# Designing a nanobody against CcdA

The target is the bacterial cytochrome c biogenesis protein CcdA, and the sequence used here may represent just one domain of it.

Target sequence: MTEVYQVTITVPDEAAGGVLADELVGKRLAACVQLLGPIRSVYRWEGKIEDNPEWMCIAKTTAGRFPALLEAVRKLHPYRVPEVLAMPASDGNPDYLKWVADCVKEE

Starting nanobody (VHH) sequence: QVQLVESGGGLVQAGDSLRLSCAASGRTSYTRAMGWFRQAPGKERERVASIYLRAGITDYADSVKGRFTISRDNAKRTLYLQMNTLKPEDTAVYYCAATENPSGYYWGQGTQVTVSS

Co-folded model of the target and the binder:
Amino acid sequence: MTEVYQVTITVPDEAAGGVLADELVGKRLAACVQLLGPIRSVYRWEGKIEDNPEWMCIAKTTAGRFPALLEAVRKLHPYRVPEVLAMPASDGNPDYLKWVADCVKEE
Amino acid sequence: QVQLVESGGGLVQAGDSLRLSCAASGRTSYTRAMGWFRQAPGKERERVASIYLRAGITDYADSVKGRFTISRDNAKRTLYLQMNTLKPEDTAVYYCAATENPSGYYWGQGTQVTVSS
């Protein structure tokens, strides 16, 4: 296990993903954010099955910075209950892992 | 759920200003973001401006930066789009949008803006 987290965050469109990406990278909460989409989301909400296009942000950060990343996402995100899921990277390119850690250091 | 009604569209000449309004009603407590989108005939709907209500952040498409301003009057539950220095390329149906978790956007009926040269 490394200290690097890959975090998935679902957003309603590419523009919302871009705003989130700028905020997370700008505040050194993520080393990078990749935007992937459109995706098809199927889910139950308030008794109905919804079927909508969405976009996914994939952020790289560290276990130590994830609590601050989560708080920033909860404040900014257009959804009241946004998907924000962290998965630890079990292994990776050592140079890349170091770069992620260096990017998210507080100044 | 939230309900949205746009107004303020019309026919104007290039260089003019126009202010769009969007009255929000119904359940607004779940909305975390609002925005303006536009769609020209034969084109896909595109985002023009967004406001992220809890963070107080605004964001604009490159094509309108410096000319358009999004704002909200929380007391009146009204979203505005001030459009200055209008161009023929801004001609479109403009839609107000609001998020309601986690379903993407709810939309108004749209208001036509036509900018003649």

Residues are numbered sequentially along each chain, without an antibody numbering scheme. The site on the target includes a helix running into a loop, from Arg74 to Arg80, a patch formed by Pro12, Asp13, Ala15, Ala16 and Val19, and strands carrying Tyr43, Trp45 and Asn52.

All structures and outcomes here come from computed predictions, and none has been measured. Each round mutates the parent, meaning the best nanobody so far, and is judged against it.

## Round 1: Arg27Tyr

True or false: Arg27Tyr is predicted to favor binding? False; it is predicted to disfavor binding.

In the parent, Arg27 of CDR1 forms a salt bridge with the target's Glu46. Neutral tyrosine cannot replace that charge pairing, which may contribute to the loss, although the variant has no reliable pose to inspect. The starting design remains the parent.

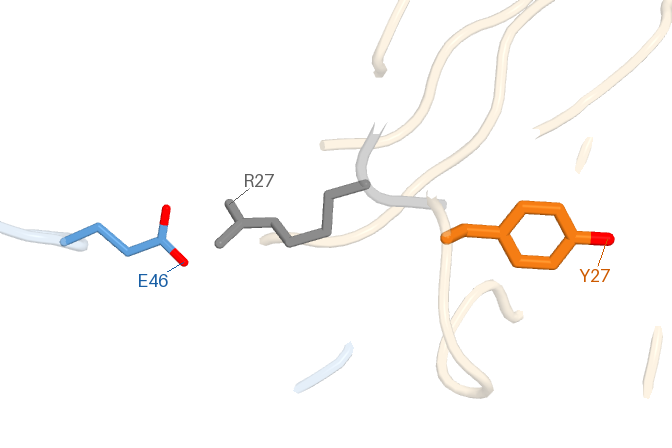
Arg27Tyr with the target's Glu46, showing the old side chain in gray, the new one in orange and the target in blue. Throughout, dashed lines are the polar contacts of just the one model drawn; the text follows the consensus of the predictions, so the two can differ.

## Round 2: Arg32Gly

What is the likely effect of Arg32Gly? A gain in binding is predicted.

Arg32 of CDR1 rests against the target's Pro78, Tyr79 and Arg80, bringing two positive charges together. Glycine only grazes Pro78. Meanwhile, the binder's Arg54 gains hydrogen bonds to the backbone of target residues Arg74, His77 and Tyr79.

Removing bulk and repulsion plausibly lets the loops settle differently. The gain comes even though the binder gives up the Arg27 salt bridge and hydrogen bonds from Thr99 and Asn101. Gly32 is carried forward.

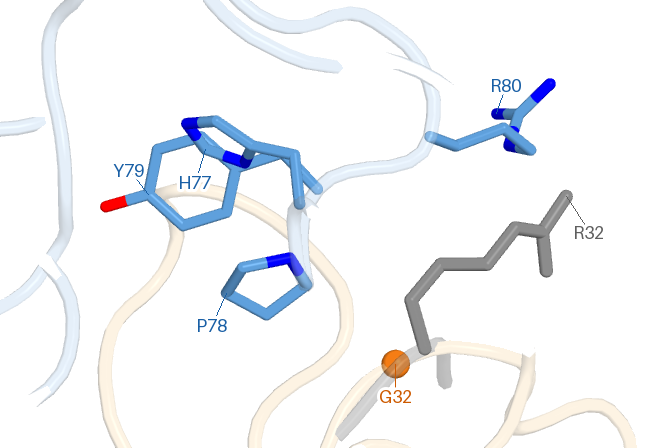
Arg32Gly with the target's His77, Pro78, Tyr79 and Arg80.

## Round 3: Asn101Asp

Does the Asn101Asp variant gain or lose predicted affinity? It gains affinity in the model.

This CDR3 residue lies against the target's Trp45 both before and after. Aspartate keeps nearly the same shape while adding a negative charge, but the contacts do not explain the improvement. Asp101 joins the parent.

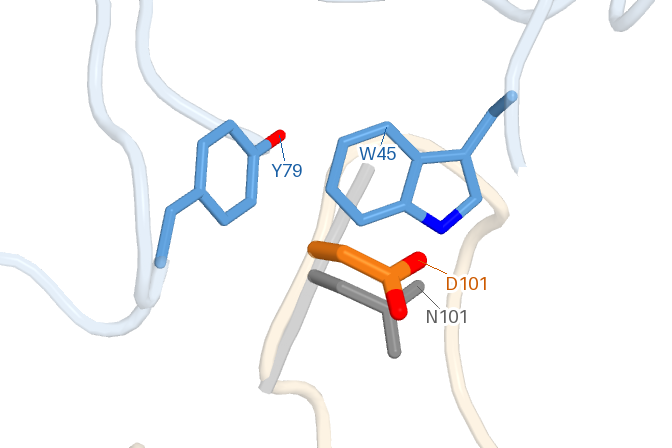
Asn101Asp with the target's Trp45 and Tyr79.

## Round 4: Arg54Gln

True or false: Arg54Gln is expected to strengthen binding? False; it is expected to weaken binding greatly.

Arg54 of CDR2 hydrogen-bonds to the backbone of the target's Arg74, whereas glutamine simply leans on neighboring Lys75. Carbonyls at the end of a helix are good partners for a long, positive hydrogen-bond donor, and shorter, neutral glutamine probably cannot fill that role. Arg54 stays.

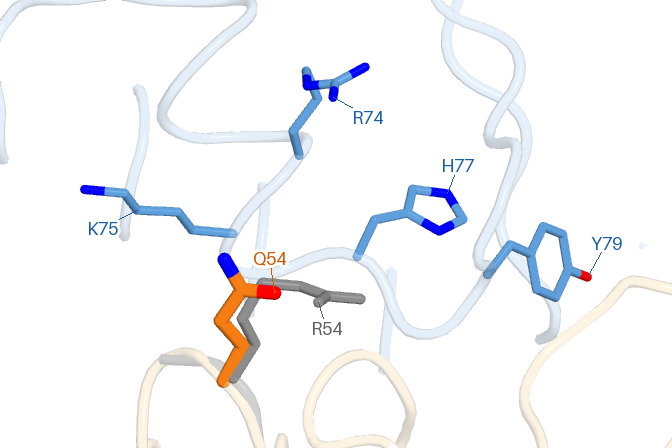
Arg54Gln with the target's Arg74, Lys75, His77 and Tyr79.

## Round 5: Ala55Val/Asp101Glu

What is Ala55Val/Asp101Glu likely to do? It is predicted to reduce binding.

In CDR2, valine keeps alanine's contacts with the target's Lys75 and Leu76 but loses a backbone hydrogen bond to Lys75. In CDR3, Glu101 stays against the target's Trp45 and adds a salt bridge to its Arg80.

The binder's Ser103 also gains a hydrogen bond to the target's Tyr43, but Glu100 and Pro102 lose their backbone hydrogen bonds across the interface. The larger side chains may displace the loops, though neither can be blamed alone. Both mutations are dropped.

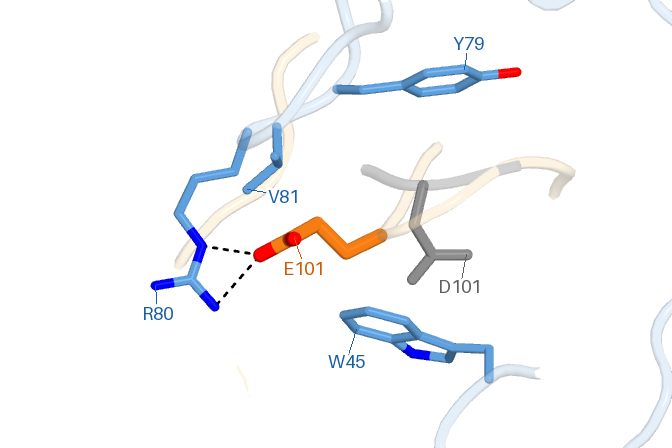
Asp101Glu with the target's Trp45, Tyr79, Arg80 and Val81.

## Round 6: Glu100Trp

Is Glu100Trp predicted to raise or lower affinity? It is predicted to lower it sharply.

Glu100 of CDR3 holds the target's Arg80 through both a salt bridge and a hydrogen bond between their backbones. Tryptophan makes neither and only brushes the target's Glu46, while the binder's Pro102 loses its bond to target Asn52.

New contacts from the binder's Tyr30 and Thr99 do not compensate. A bulky, neutral ring seems a poor match here, and Glu100 is retained.

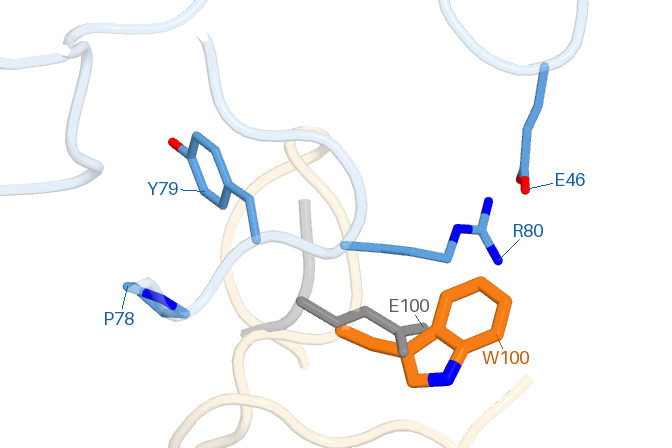
Glu100Trp with the target's Glu46, Pro78, Tyr79 and Arg80.

## Round 7: Arg27Tyr/Asp101Tyr

True or false: Arg27Tyr/Asp101Tyr should favor binding in the model? False; it strongly disfavors predicted binding.

In this parent, the binder's Arg27 lies near the target's like-charged Arg80, and Asp101 touches the target's Trp45. Tyrosines could in principle relieve the repulsion and add ring contact, yet no dependable pose emerges. This round cannot separate the two effects, and the parent is unchanged.

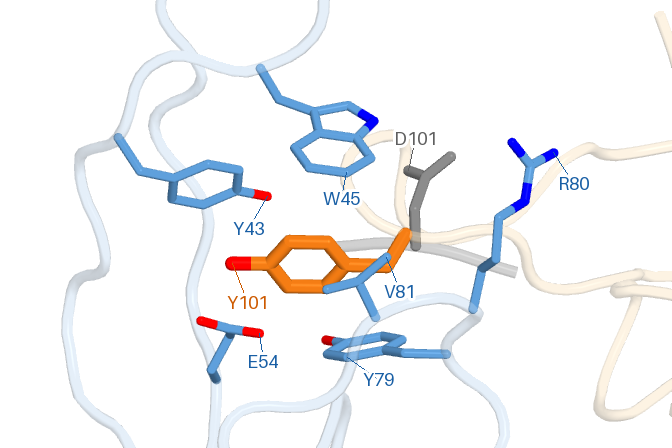
Asp101Tyr with the target's Tyr43, Trp45, Glu54, Tyr79, Arg80 and Val81.

## Round 8: Asp101Tyr

What is the likely effect of Asp101Tyr by itself? A large loss in binding is predicted.

Replacing the small residue beside the target's Trp45 is enough to leave the pose uncertain, with Arg27 still in place. The space there may be too tight for a ring, which would also fit the result with longer glutamate. Asp101 stays.

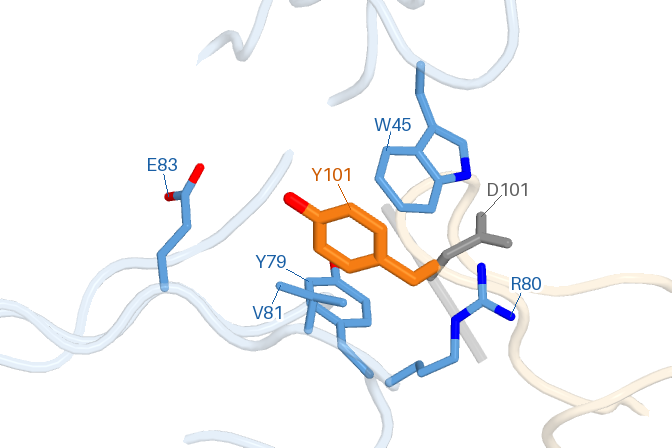
Asp101Tyr with the target's Trp45, Tyr79, Arg80, Val81 and Glu83.

## Round 9: Arg54Trp

Does Arg54Trp gain or lose modelled affinity? It loses a great deal.

The parent's hydrogen bond to the backbone of target Arg74 is again at stake, and the variant cannot be placed with confidence. Tryptophan, like glutamine, lacks arginine's charge and flexible reach, suggesting that those properties matter here. The parent keeps Arg54.

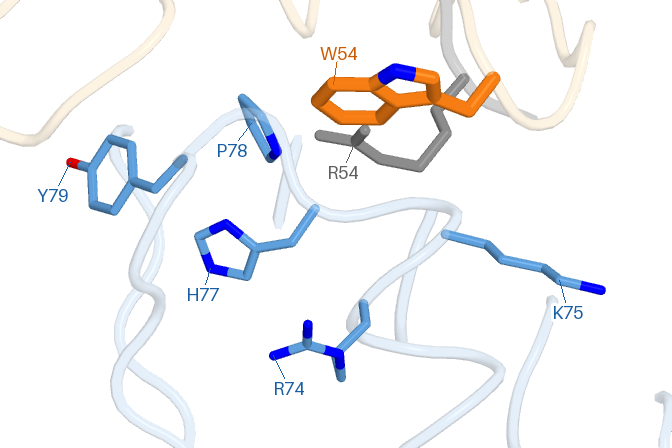
Arg54Trp with the target's Arg74, Lys75, His77, Pro78 and Tyr79.

## Round 10: Tyr30Ser/Thr99Ile

True or false: Tyr30Ser/Thr99Ile is predicted to favor binding? True.

Tyr30 of CDR1 has no consistent target contact in the parent, while serine sits against the target's Arg80. In CDR3, Thr99 only skims the target's Pro78 and Tyr79, whereas isoleucine packs against Pro12 and Tyr79.

A larger nonpolar side chain plausibly fits those rings better, but the credit belongs to the pair. Both mutations are carried forward.

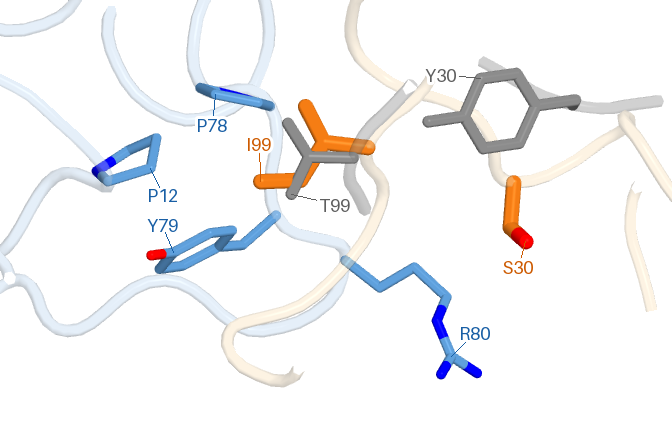
Thr99Ile and Tyr30Ser with the target's Pro12, Pro78, Tyr79 and Arg80.

## Round 11: Asp59Ser/Ile99Thr

What effect is expected from Asp59Ser/Ile99Thr? A large drop in binding is expected.

Asp59 of CDR2 rests on the target's Val19, which shorter serine scarcely reaches. Returning position 99 to threonine trades packing on the target's Pro12 and Tyr79 for glancing contact with Pro78 and Tyr79. Both changes loosen the fit, so their shares of the loss are unknown. Neither is kept.

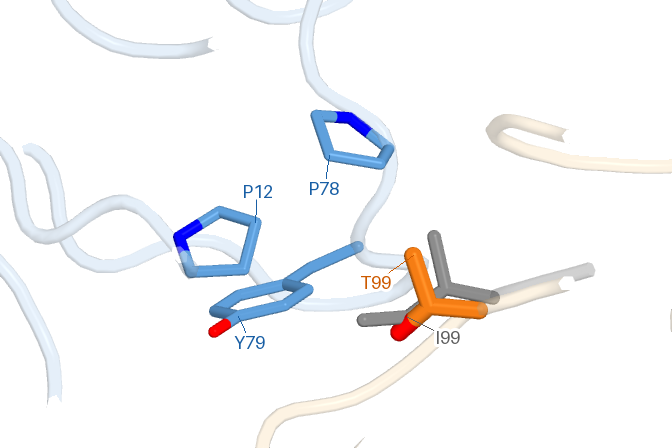
Ile99Thr with the target's Pro12, Pro78 and Tyr79.

## Round 12: Tyr52Glu/Glu100Tyr

Would Tyr52Glu/Glu100Tyr gain or lose affinity? It is predicted to lose heavily.

Tyr52 of CDR2 covers the target's Ala16, Val19, Leu76 and Pro78, and the binder's Glu100 pairs with the backbone of target Arg80. The variant yields no trustworthy pose. A charge on that nonpolar patch is probably costly, but so might be another aromatic ring at position 100. The parent stands.

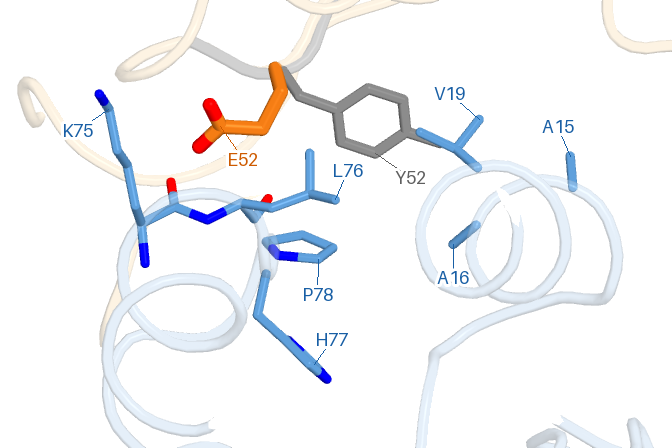
Tyr52Glu, with the variant laid onto the parent's pose, beside the target's Ala15, Ala16, Val19, Lys75, Leu76, His77 and Pro78.

## Round 13: Thr31Ile/Gly56Asp

True or false: Thr31Ile/Gly56Asp is computed to improve binding? True.

Neither position 31 in CDR1 nor position 56 in CDR2 touches the target consistently, before or after, so the contacts offer no explanation. An effect on loop shape is possible. Both mutations enter the parent.

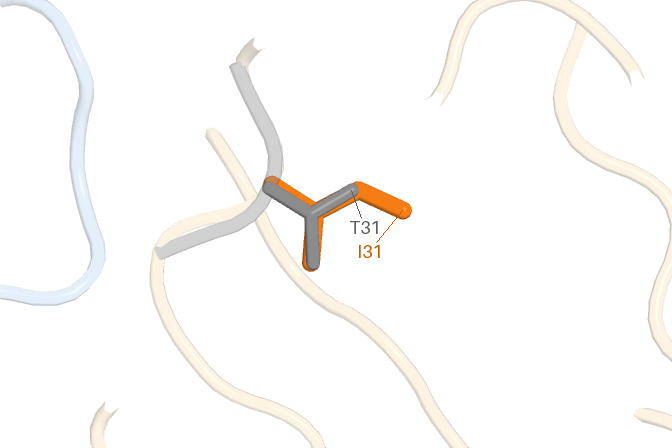
Thr31Ile, with no target residue close enough to be drawn.

## Round 14: Asp101Trp

What is the likely result of Asp101Trp? It is predicted to bind much more weakly.

The binder's Asp101 now hydrogen-bonds to the target's Trp45 as well as touching it, although it lies near the target's negative Glu46. Tryptophan removes that repulsion but leaves no convincing pose. As with tyrosine, excess bulk is a plausible cause. Asp101 is retained.

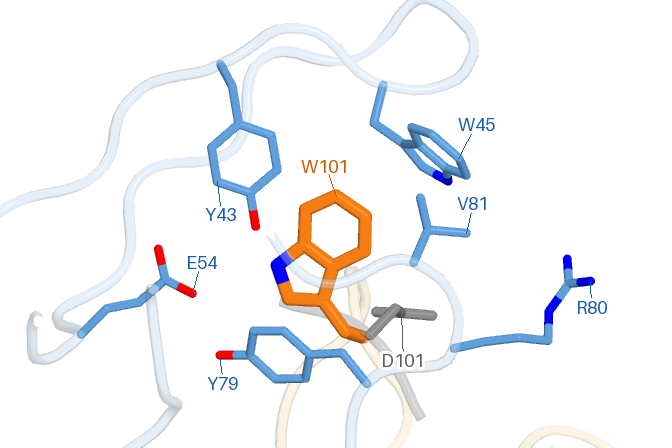
Asp101Trp with the target's Tyr43, Trp45, Glu54, Tyr79, Arg80 and Val81.

## Round 15: Tyr52Met

Does predicted affinity rise or fall with Tyr52Met? It falls steeply.

Methionine keeps tyrosine's contacts with the target's Ala16, Leu76 and Pro78 but misses Val19. The binder's Gly32 loses its backbone bond to Pro78, and Arg54 lets go of the target's Arg74 and Lys75, while Ile57 picks up contact with target Glu23.

Being nonpolar is apparently not enough here: the broad, rigid ring may also hold nearby residues in position. Tyr52 stays.

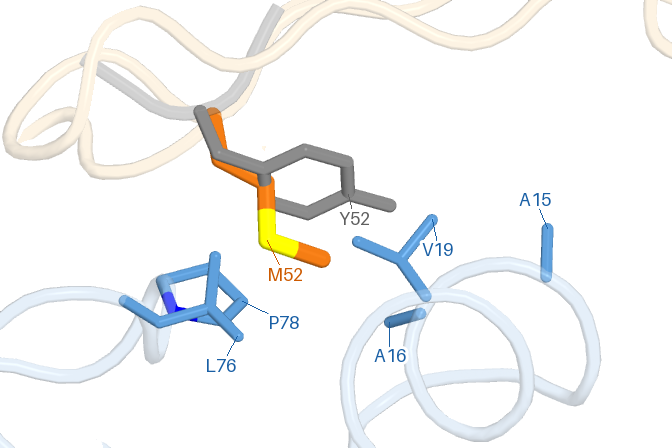
Tyr52Met with the target's Ala15, Ala16, Val19, Leu76 and Pro78.

## Round 16: Pro102Gly

True or false: Pro102Gly is expected to favor binding? False; it is expected to disfavor binding.

Pro102 of CDR3 nestles against the target's Tyr43 and Tyr79, and its backbone hydrogen-bonds to Tyr43 and Asn52. Glycine keeps only the bond to Tyr43.

The binder's Ile99 and Asp101 gain contacts, but Gly32 and Glu100 lose their backbone pairings, and Arg54 no longer touches the target's Lys75. Proline probably supplies both packing surface and loop stiffness, and it is kept.

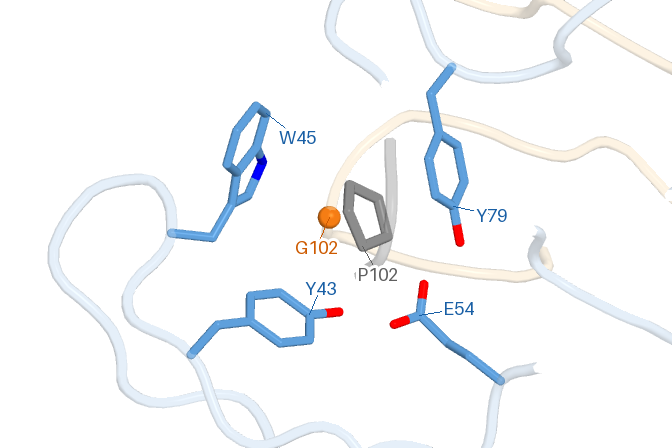
Pro102Gly with the target's Tyr43, Trp45, Glu54 and Tyr79.

## What the target wants

The best design overall comes from round 13 and carries Tyr30Ser/Thr31Ile/Arg32Gly/Gly56Asp/Thr99Ile/Asn101Asp. It has a confidently modelled interface and is predicted to bind far better than the starting nanobody.

Final sequence: QVQLVESGGGLVQAGDSLRLSCAASGRTSSIGAMGWFRQAPGKERERVASIYLRADITDYADSVKGRFTISRDNAKRTLYLQMNTLKPEDTAVYYCAAIEDPSGYYWGQGTQVTVSS

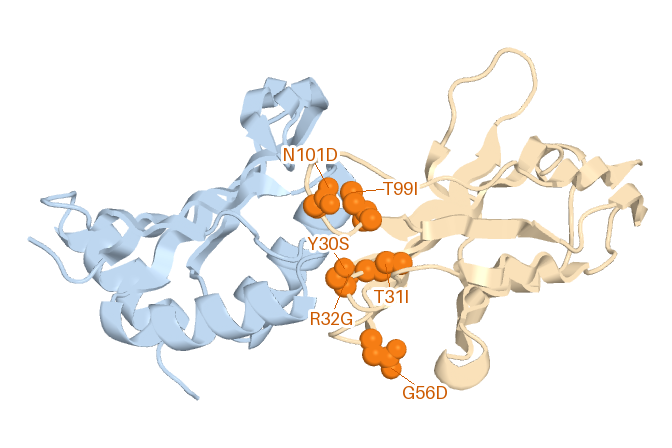
The whole final complex, with the target in pale blue, the binder in pale orange and side chains that differ from the start as orange spheres.

In CDR2, the predictions favor aromatic Tyr52 over the target's Ala16, Val19, Leu76 and Pro78, and long, positive Arg54 against the backbone of its Arg74, His77 and Tyr79. In CDR1, they favor glycine over arginine at position 32, whose backbone pairs with the target's Pro78.

In CDR3, they favor Glu100 by the target's Arg80, compact Asp101 against its Trp45, and rigid Pro102 against its Tyr43 and Tyr79. Nonpolar Ile99 suits the target's Pro12 and Tyr79, though it was only tested alongside other changes, as were the binder's Ser30, Ile31, Ala55, Asp56 and Asp59.

The predictions argue against aromatic rings at binder positions 100 and 101, against giving up Tyr52, Arg54 or Pro102, and against trading backbone hydrogen bonds for new side-chain contacts.